The target is a bacterial thymidylate synthase/dCMP hydroxymethylase domain-containing protein.

Target sequence: MYLQTTTISDAWYQILYNLESEAYRQDIERGSFEKENYRLQIPWLCLEIMHPLQDIIPIIPPGCSAPPPNTMEYVKEYFIDYLLGGKLPGKNEVYTYASRINIQLSKAIQILKDTPNTNQSSIIVGRPEDLDLRDPACLRAIDLKVHDGRLDIATFWRSWDIWAGLPTNLGGLALLMEYISEEIGFGVGVLRAASQGAHIYEYQLPFVRARIGQEESP

Starting minibinder sequence: GYEPMDQEVRSEIKEVLIRFKKTAQENPDDEEIKGYIREFLIGFRGMFSDDPEIQELIRQVEEALQ

In silico complex, binder last:
């Protein structure tokens, strides 16, 4: 799935609209309780969002039975706590991905201030040791580039919950783009994302169908 | 209206640093949590090098980590 979209809200809608035609079924539970438990997964998602600070919050039309996936308050909390480093690991947590981003982010900002045309401003969230973890962070890398007087970012996701995760993650990254662009003295550019593991769980399919206007009447 | 992103971020980071100080003071023997706080301070020191209030809060957190 290759999408060039206007806003995060539009991107989320277009991904959902094309999901059932481009995704494959992946069984995720063995010996299920009552039904097969599966997800619909997109083999390759490549996304560009041309205006990432416009319409950040997914639009849920009046009368739609689907729950809204987030709010602006929730997106701001994600930005501060999980991207900039406002949250420490709880009991039994090994790390937060903010703890991996934070030290690299300040260095990446300084590199962009000193040499705006650089190709060396990349933030690596993933570590080799993550292969020993049960649930490593979905976000693996962030690449920062000034192009045509604007800050572009590209991100890579090993796994991505399209309904519950994607709009909040991209919203937080849009706020991160705004922060970095102000610090380095450039405008906000394109938000890019790619994944081999973007998916919808079976239990979310009614929400997807309601949102895209393909809900079955009782 | 919407506050400038830079001002909003700085306000939130000051609150984070106050919480880090309290966490360090309440957990003097937890070297794992103190290690995470030290990593965040490195990043915040660089990002907010021009902010005397944030640098003073960082110094207070560093003192609490000793």
């Amino acid at each position: 799935m290759y999408l060039q979209t206007t806003t995060i809200s539009d991107a989320w809608y277009q991904i959902l609209y094309n999901l059932e035609s481009e995704a494959y079924r992946q069984d995720i539970e063995r010996g299920s309780f009552e039904k097969e438990n599966y997800r619909l997964q997109i083999p390759w998602l490549c996304l560009e969002i041309m205006h990432p600070l416009q319409d950040i919050i997914p639009i849920i039309p009046p009368g739609c039975s689907a729950p809204p996936p987030n709010t602006m308050e929730y997106v701001k909390e994600y930005f501060i706590d999980y991207l900039l480093g406002g949250k420490l690991p709880g009991k039994n947590e090994v790390y937060t991905y903010a703890s991996r981003i934070n030290i690299q982010l300040s260095k990446a900002i300084q590199i962009l201030k000193d040499t705006p045309n650089t190709n060396q401003s990349s933030i690596i969230v993933g570590r080799p040791e993550d292969l020993d973890l049960r649930d490593p962070a979905c976000l693996r890398a962030i690449d920062l580039k000034v192009h045509d007087g604007r800050l572009d970012i590209a991100t890579f996701w090993r796994s991505w919950d399209i309904w519950a995760g994607l709009p909040t993650n991209l919203g937080g990254l849009a706020l991160l783009m705004e922060y970095i662009s102000e610090e380095i003295g450039f405008g906000v550019g394109v938000l890019r994302a790619a994944s081999q593991g973007a998916h919808i769980y079976e239990y979310q399919l009614p929400f997807v169908r309601a949102r895209i206007g393909q809900e079955e009447s009782p | 209206g919407y506050e400038p992103m830079d001002q909003e971020v700085r306000s939130e980071i000051k609150e984070v640093l106050i919480r880090f100080k309290k966490t360090a003071q309440e957990n003097p023997d937890d070297e794992e949590i103190k290690g995470y706080i030290r990593e965040f301070l490195i990043g915040f020191r660089g990002m907010f090098s021009d902010d005397p209030e944030i640098q003073e809060l960082i110094r207070q957190v560093e003192e609490a980590l000793q």

All structures and outcomes described here are computed predictions rather than measurements, and real binding may differ.

True or false: the M5Y mutant, changed in binder helix 1, would outperform the starting design.

Result: False, it is predicted to underperform. M5 nestles against the target's F79, L175, E178 and Y179, while the tyrosine cannot be placed reliably. A rigid ring may fit less easily than flexible methionine. The starting design remains the reference, meaning the best design so far.

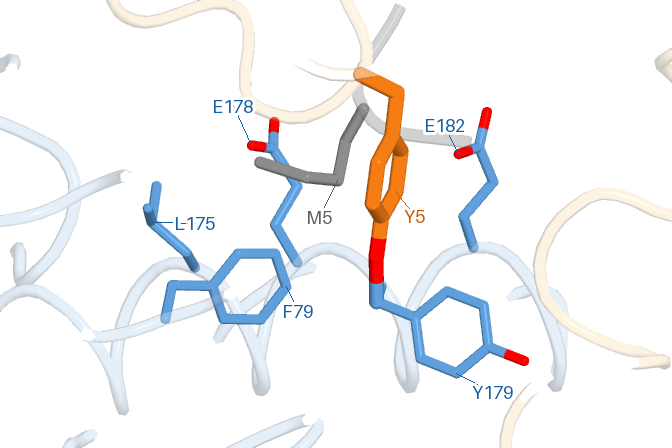
M5Y is shown with the old side chain gray, the new one orange, and target F79, L175, E178, Y179 and E182 blue. These views use one predicted model apiece and draw its polar contacts as dashes; the discussion ignores those that don't recur across predictions.

Is G43Q, in binder helix 2, worth synthesizing if the goal is tighter binding?

Result: No, it is expected to bind worse. The backbone of G43 hydrogen-bonds to target N102. Glutamine's position is uncertain, so a lack of room for its side chain is only a possible explanation.

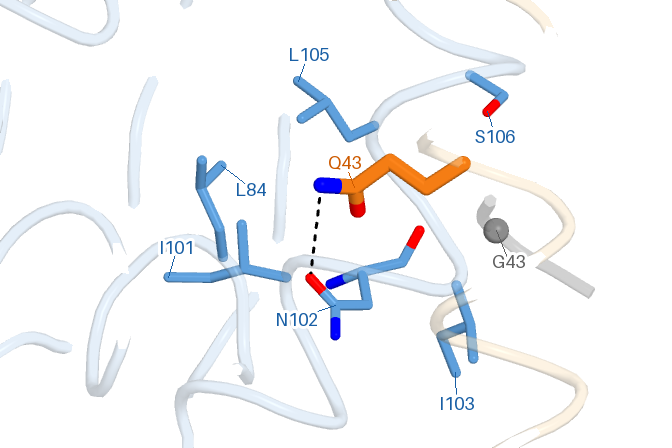
G43Q is shown with target L84, N102, I103, L105 and S106.

How does the V9Y swap in binder helix 1 alter the interaction?

Result: The predicted interaction is diminished. V9 rests against the target's hydrophobic F79, L84 and Y179. Tyrosine has no dependable modelled position and may be too bulky here.

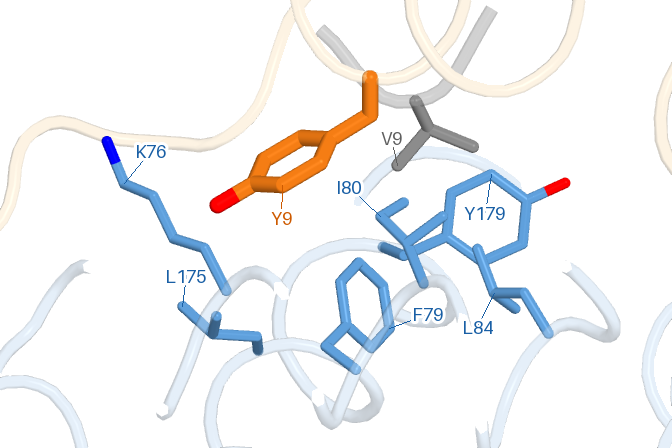
V9Y appears among target F79, I80, L84, L175 and Y179.

Could F44K, in helix 2, cost the binder some of its grip?

Result: No, the predicted grip tightens greatly. F44 lies against target L84 and N102. Lysine keeps the L84 packing and adds hydrogen bonds to that residue's backbone and to N102, suggesting that this spot needs a donor, which a phenyl ring lacks. Nearby, binder Y36 shifts its hydrogen bonding from the backbone of target V94 to those of G85 and K87. This mutant becomes the reference.

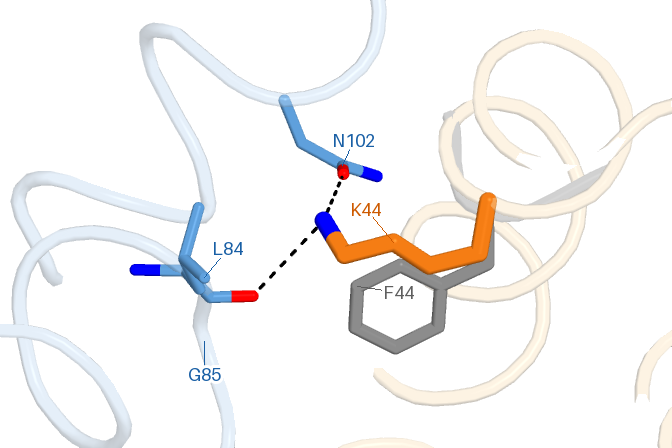
F44K is shown beside target L84, G85 and N102.

True or false: adding E32K to binder helix 2 would improve on the reference.

Result: False, weaker binding is predicted. E32 has no consistent partner, whereas lysine hydrogen-bonds to the backbone of target E93. Other contacts also form, while binder I42 loses touch with target I103. These mixed changes do not clearly explain the decline.

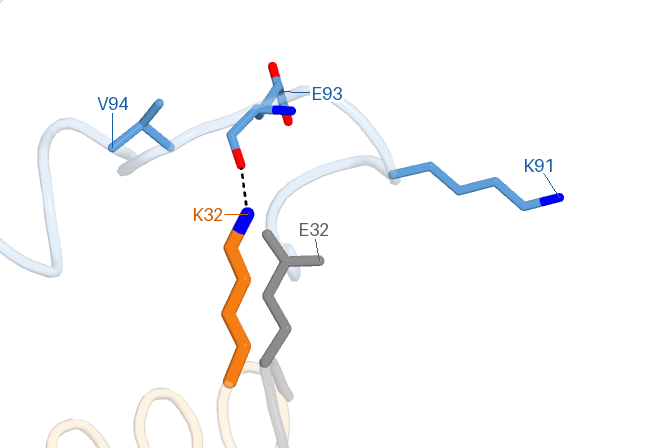
E32K is drawn with target K91, E93 and V94.

Is the E8W mutant, changed in binder helix 1, worth making for tighter binding?

Result: Yes, likely so, as predicted binding improves. E8 forms a salt bridge with target K76. Tryptophan trades it for packing against target K76, F79 and I80, and binder I13 gains contact with target L84. Covering this largely nonpolar patch seems more valuable than the charge pair. E8W joins F44K in the reference.

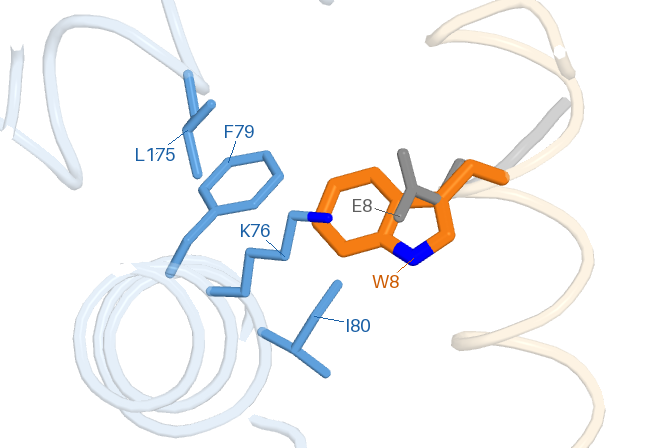
E8W appears with target K76, F79, I80 and L175.

What does V16Q, in binder helix 1, do to the interaction?

Result: The modelled interaction is sharply diminished. Glutamine keeps valine's contact with target G86 and adds a hydrogen bond to its backbone. However, binder R19 loses its own bond to that backbone, and binder I13 and I37 part from target L84 and L88, respectively. The longer, polar side chain may unsettle the fit around this target loop.

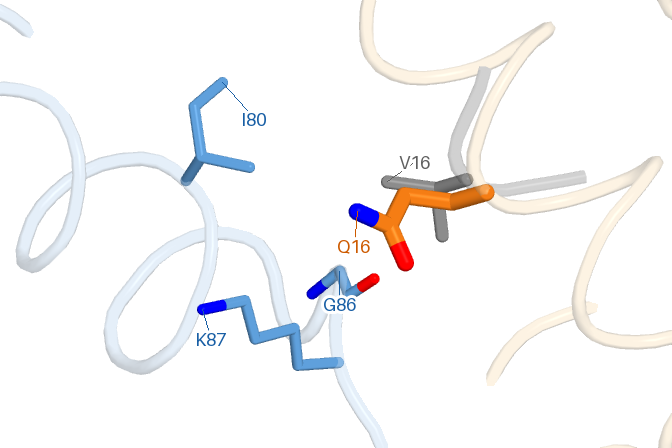
V16Q is shown near target I80, G86 and K87.

Could E39T, in helix 2, loosen the binder's hold?

Result: Yes, the hold is predicted to loosen. Threonine touches target I103 but lacks the bond that the E39 backbone makes to target N102. Binder F40 and G43 also lose backbone hydrogen bonds with the target. Threonine branches close to the backbone and may disturb how this helix sits.

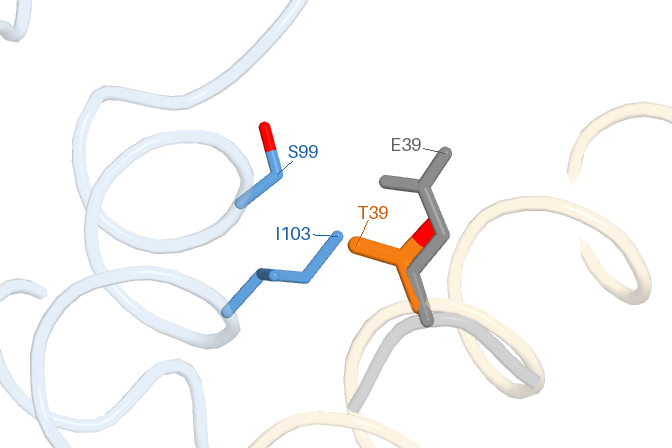
E39T is drawn beside target S99 and I103.

True or false: V9R, in binder helix 1, would beat the reference.

Result: False, it is expected to bind less well. Arginine retains valine's contacts with target F79 and Y179, adding a salt bridge to target E178 and a hydrogen bond to the L175 backbone. Yet binder M5 loses its packing against F79 and Y179. As with tyrosine, a large residue here may crowd its neighbours.

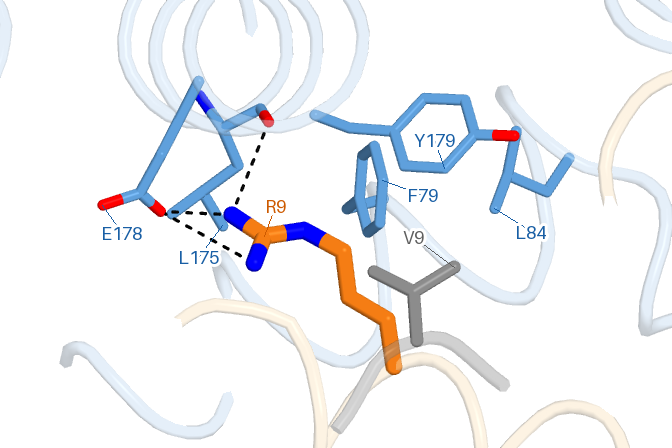
V9R appears among target F79, L84, L175, E178 and Y179.

Does F40L, in binder helix 2, merit synthesis for stronger binding?

Result: No, predicted binding is worse. Leucine preserves the contact with target G85 and the backbone bond to target N102, and adds packing against S99 and N102. Farther away, binder D6, I13 and R19 each lose a contact, so the aromatic ring may help seat the binder as a whole.

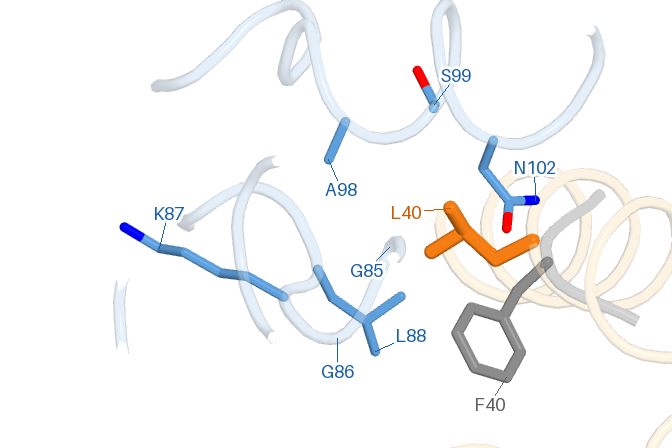
F40L is shown with target G85, L88, A98, S99 and N102.

How does the E39N swap in binder helix 2 affect the interaction?

Result: It leaves predicted binding about the same. Asparagine keeps the backbone bond to target N102, adds another hydrogen bond to it and touches target I103. Losses elsewhere, including binder V9 against target F79, may offset those gains. The reference keeps E39.

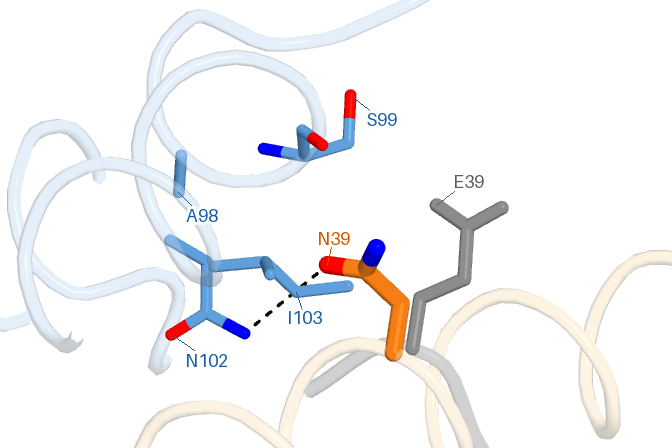
E39N is drawn with target A98, S99, N102 and I103.

Might D6T, in helix 1, weaken the binder's grip?

Result: No, the computed grip tightens. D6 places a negative charge near the target's equally negative E183. Threonine keeps the backbone bond to target E182 and settles against Y179, E182 and E183. Both reduced repulsion and added packing plausibly help. The reference now carries F44K, E8W and D6T.

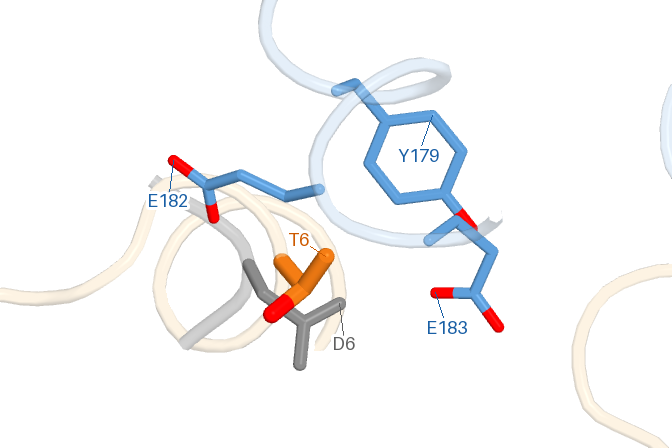
D6T appears beside target Y179, E182 and E183.

True or false: E32K in binder helix 2 would outperform this updated reference.

Result: False, the two are predicted to tie. Where glutamate makes no lasting contact, lysine meets target P89 and hydrogen-bonds to the backbones of target G90, K91 and E93. Reaching this loop brings no benefit in either background, and the swap is not kept.

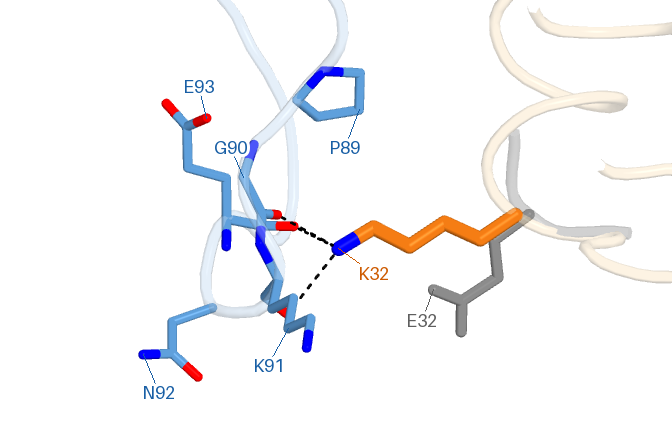
E32K is shown along target P89, G90, K91, N92 and E93.

Is K44R, in binder helix 2, worth synthesizing for a tighter complex?

Result: No, it is expected to bind more weakly. Arginine keeps lysine's packing and hydrogen bond with target L84 but loses the bond to target N102. Binder F40 also loses its backbone bond to N102. Positive charge alone seems insufficient, and lysine's smaller tip may bridge the two target residues better.

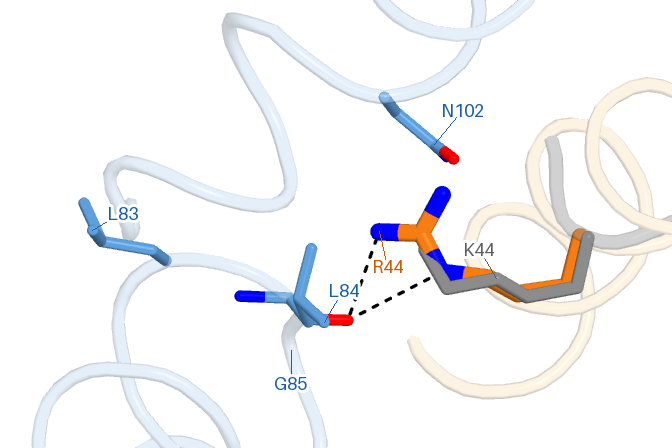
K44R is drawn with target L83, L84, G85 and N102.

What effect does E39Q, in binder helix 2, have on the interaction?

Result: Its predicted strength is essentially unaltered, so E39 stays. Glutamine, like asparagine and unlike threonine, preserves the backbone bond to target N102. Backbone placement appears to matter more here than negative charge.

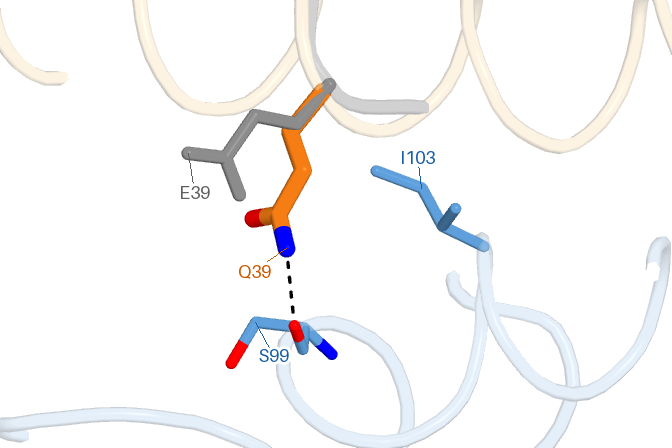
E39Q appears near target S99 and I103.

Could F20V, in helix 1, cost the binder some grip?

Result: Yes, the modelled grip loosens. F20 covers target G86 and L88, while valine only grazes L88. Binder Y36 also loses its L88 contact and its bonds to the backbones of target G85 and K87, bonding to target V94 instead. The large ring may both cover the loop and support Y36.

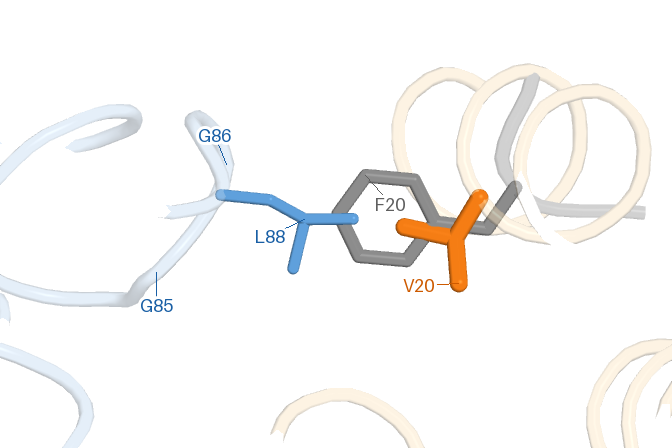
F20V is shown beside target G85, G86 and L88.

True or false: I33S, in binder helix 2, would bind better than the reference.

Result: False, predicted binding is about equal. Serine touches target L88 just as isoleucine does, suggesting that a large hydrophobic side chain is unnecessary here. The reference retains I33.

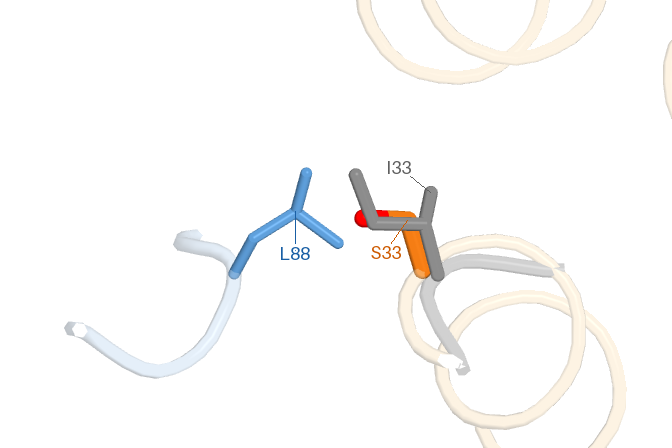
I33S is drawn next to target L88.

The best design overall combines D6T, E8W and F44K. It is predicted to bind far better than the starting design, and its interface is modelled with confidence.

Final sequence: GYEPMTQWVRSEIKEVLIRFKKTAQENPDDEEIKGYIREFLIGKRGMFSDDPEIQELIRQVEEALQ

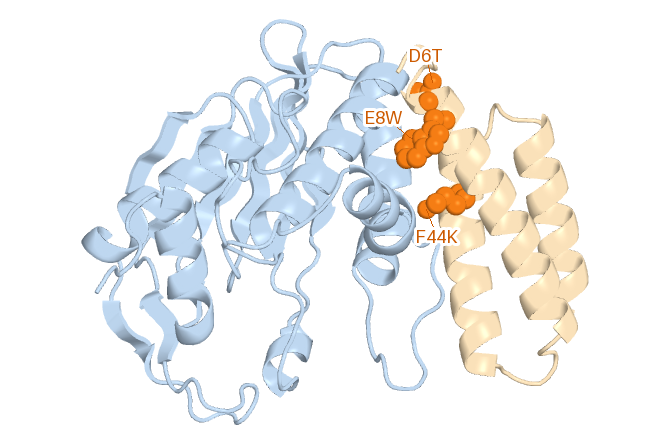
The final complex shows the target in pale blue and the binder in pale orange, with the T6, W8 and K44 side chains as orange spheres.

Against this target, the predictions favor a binder whose first helix covers the patch around target F79, I80 and Y179 with a flexible M5, a broad aromatic W8 and a compact V9. Beside the target's acidic E182 and E183, neutral threonine suits binder position 6, while binder R10 supplies a salt bridge. Along the target loop from G85 to P89, the preferred arrangement has nonpolar V16 and aromatic F20 and F40 on the binder, with its R19 and Y36 bonding to the loop's backbone. Binder position 44 does best with lysine, which links the target's L84 backbone to N102.

Binder position 33 tolerates serine, and position 39 tolerates either amide. The predictions argue against tyrosine at binder position 5, negative charge at 6, large residues at 9, glutamine at 16 or 43, smaller aliphatic replacements at 20 or 40, threonine at 39, and phenylalanine or arginine at 44. They also suggest judging any new hydrogen bond or salt bridge by whether the surrounding contacts survive.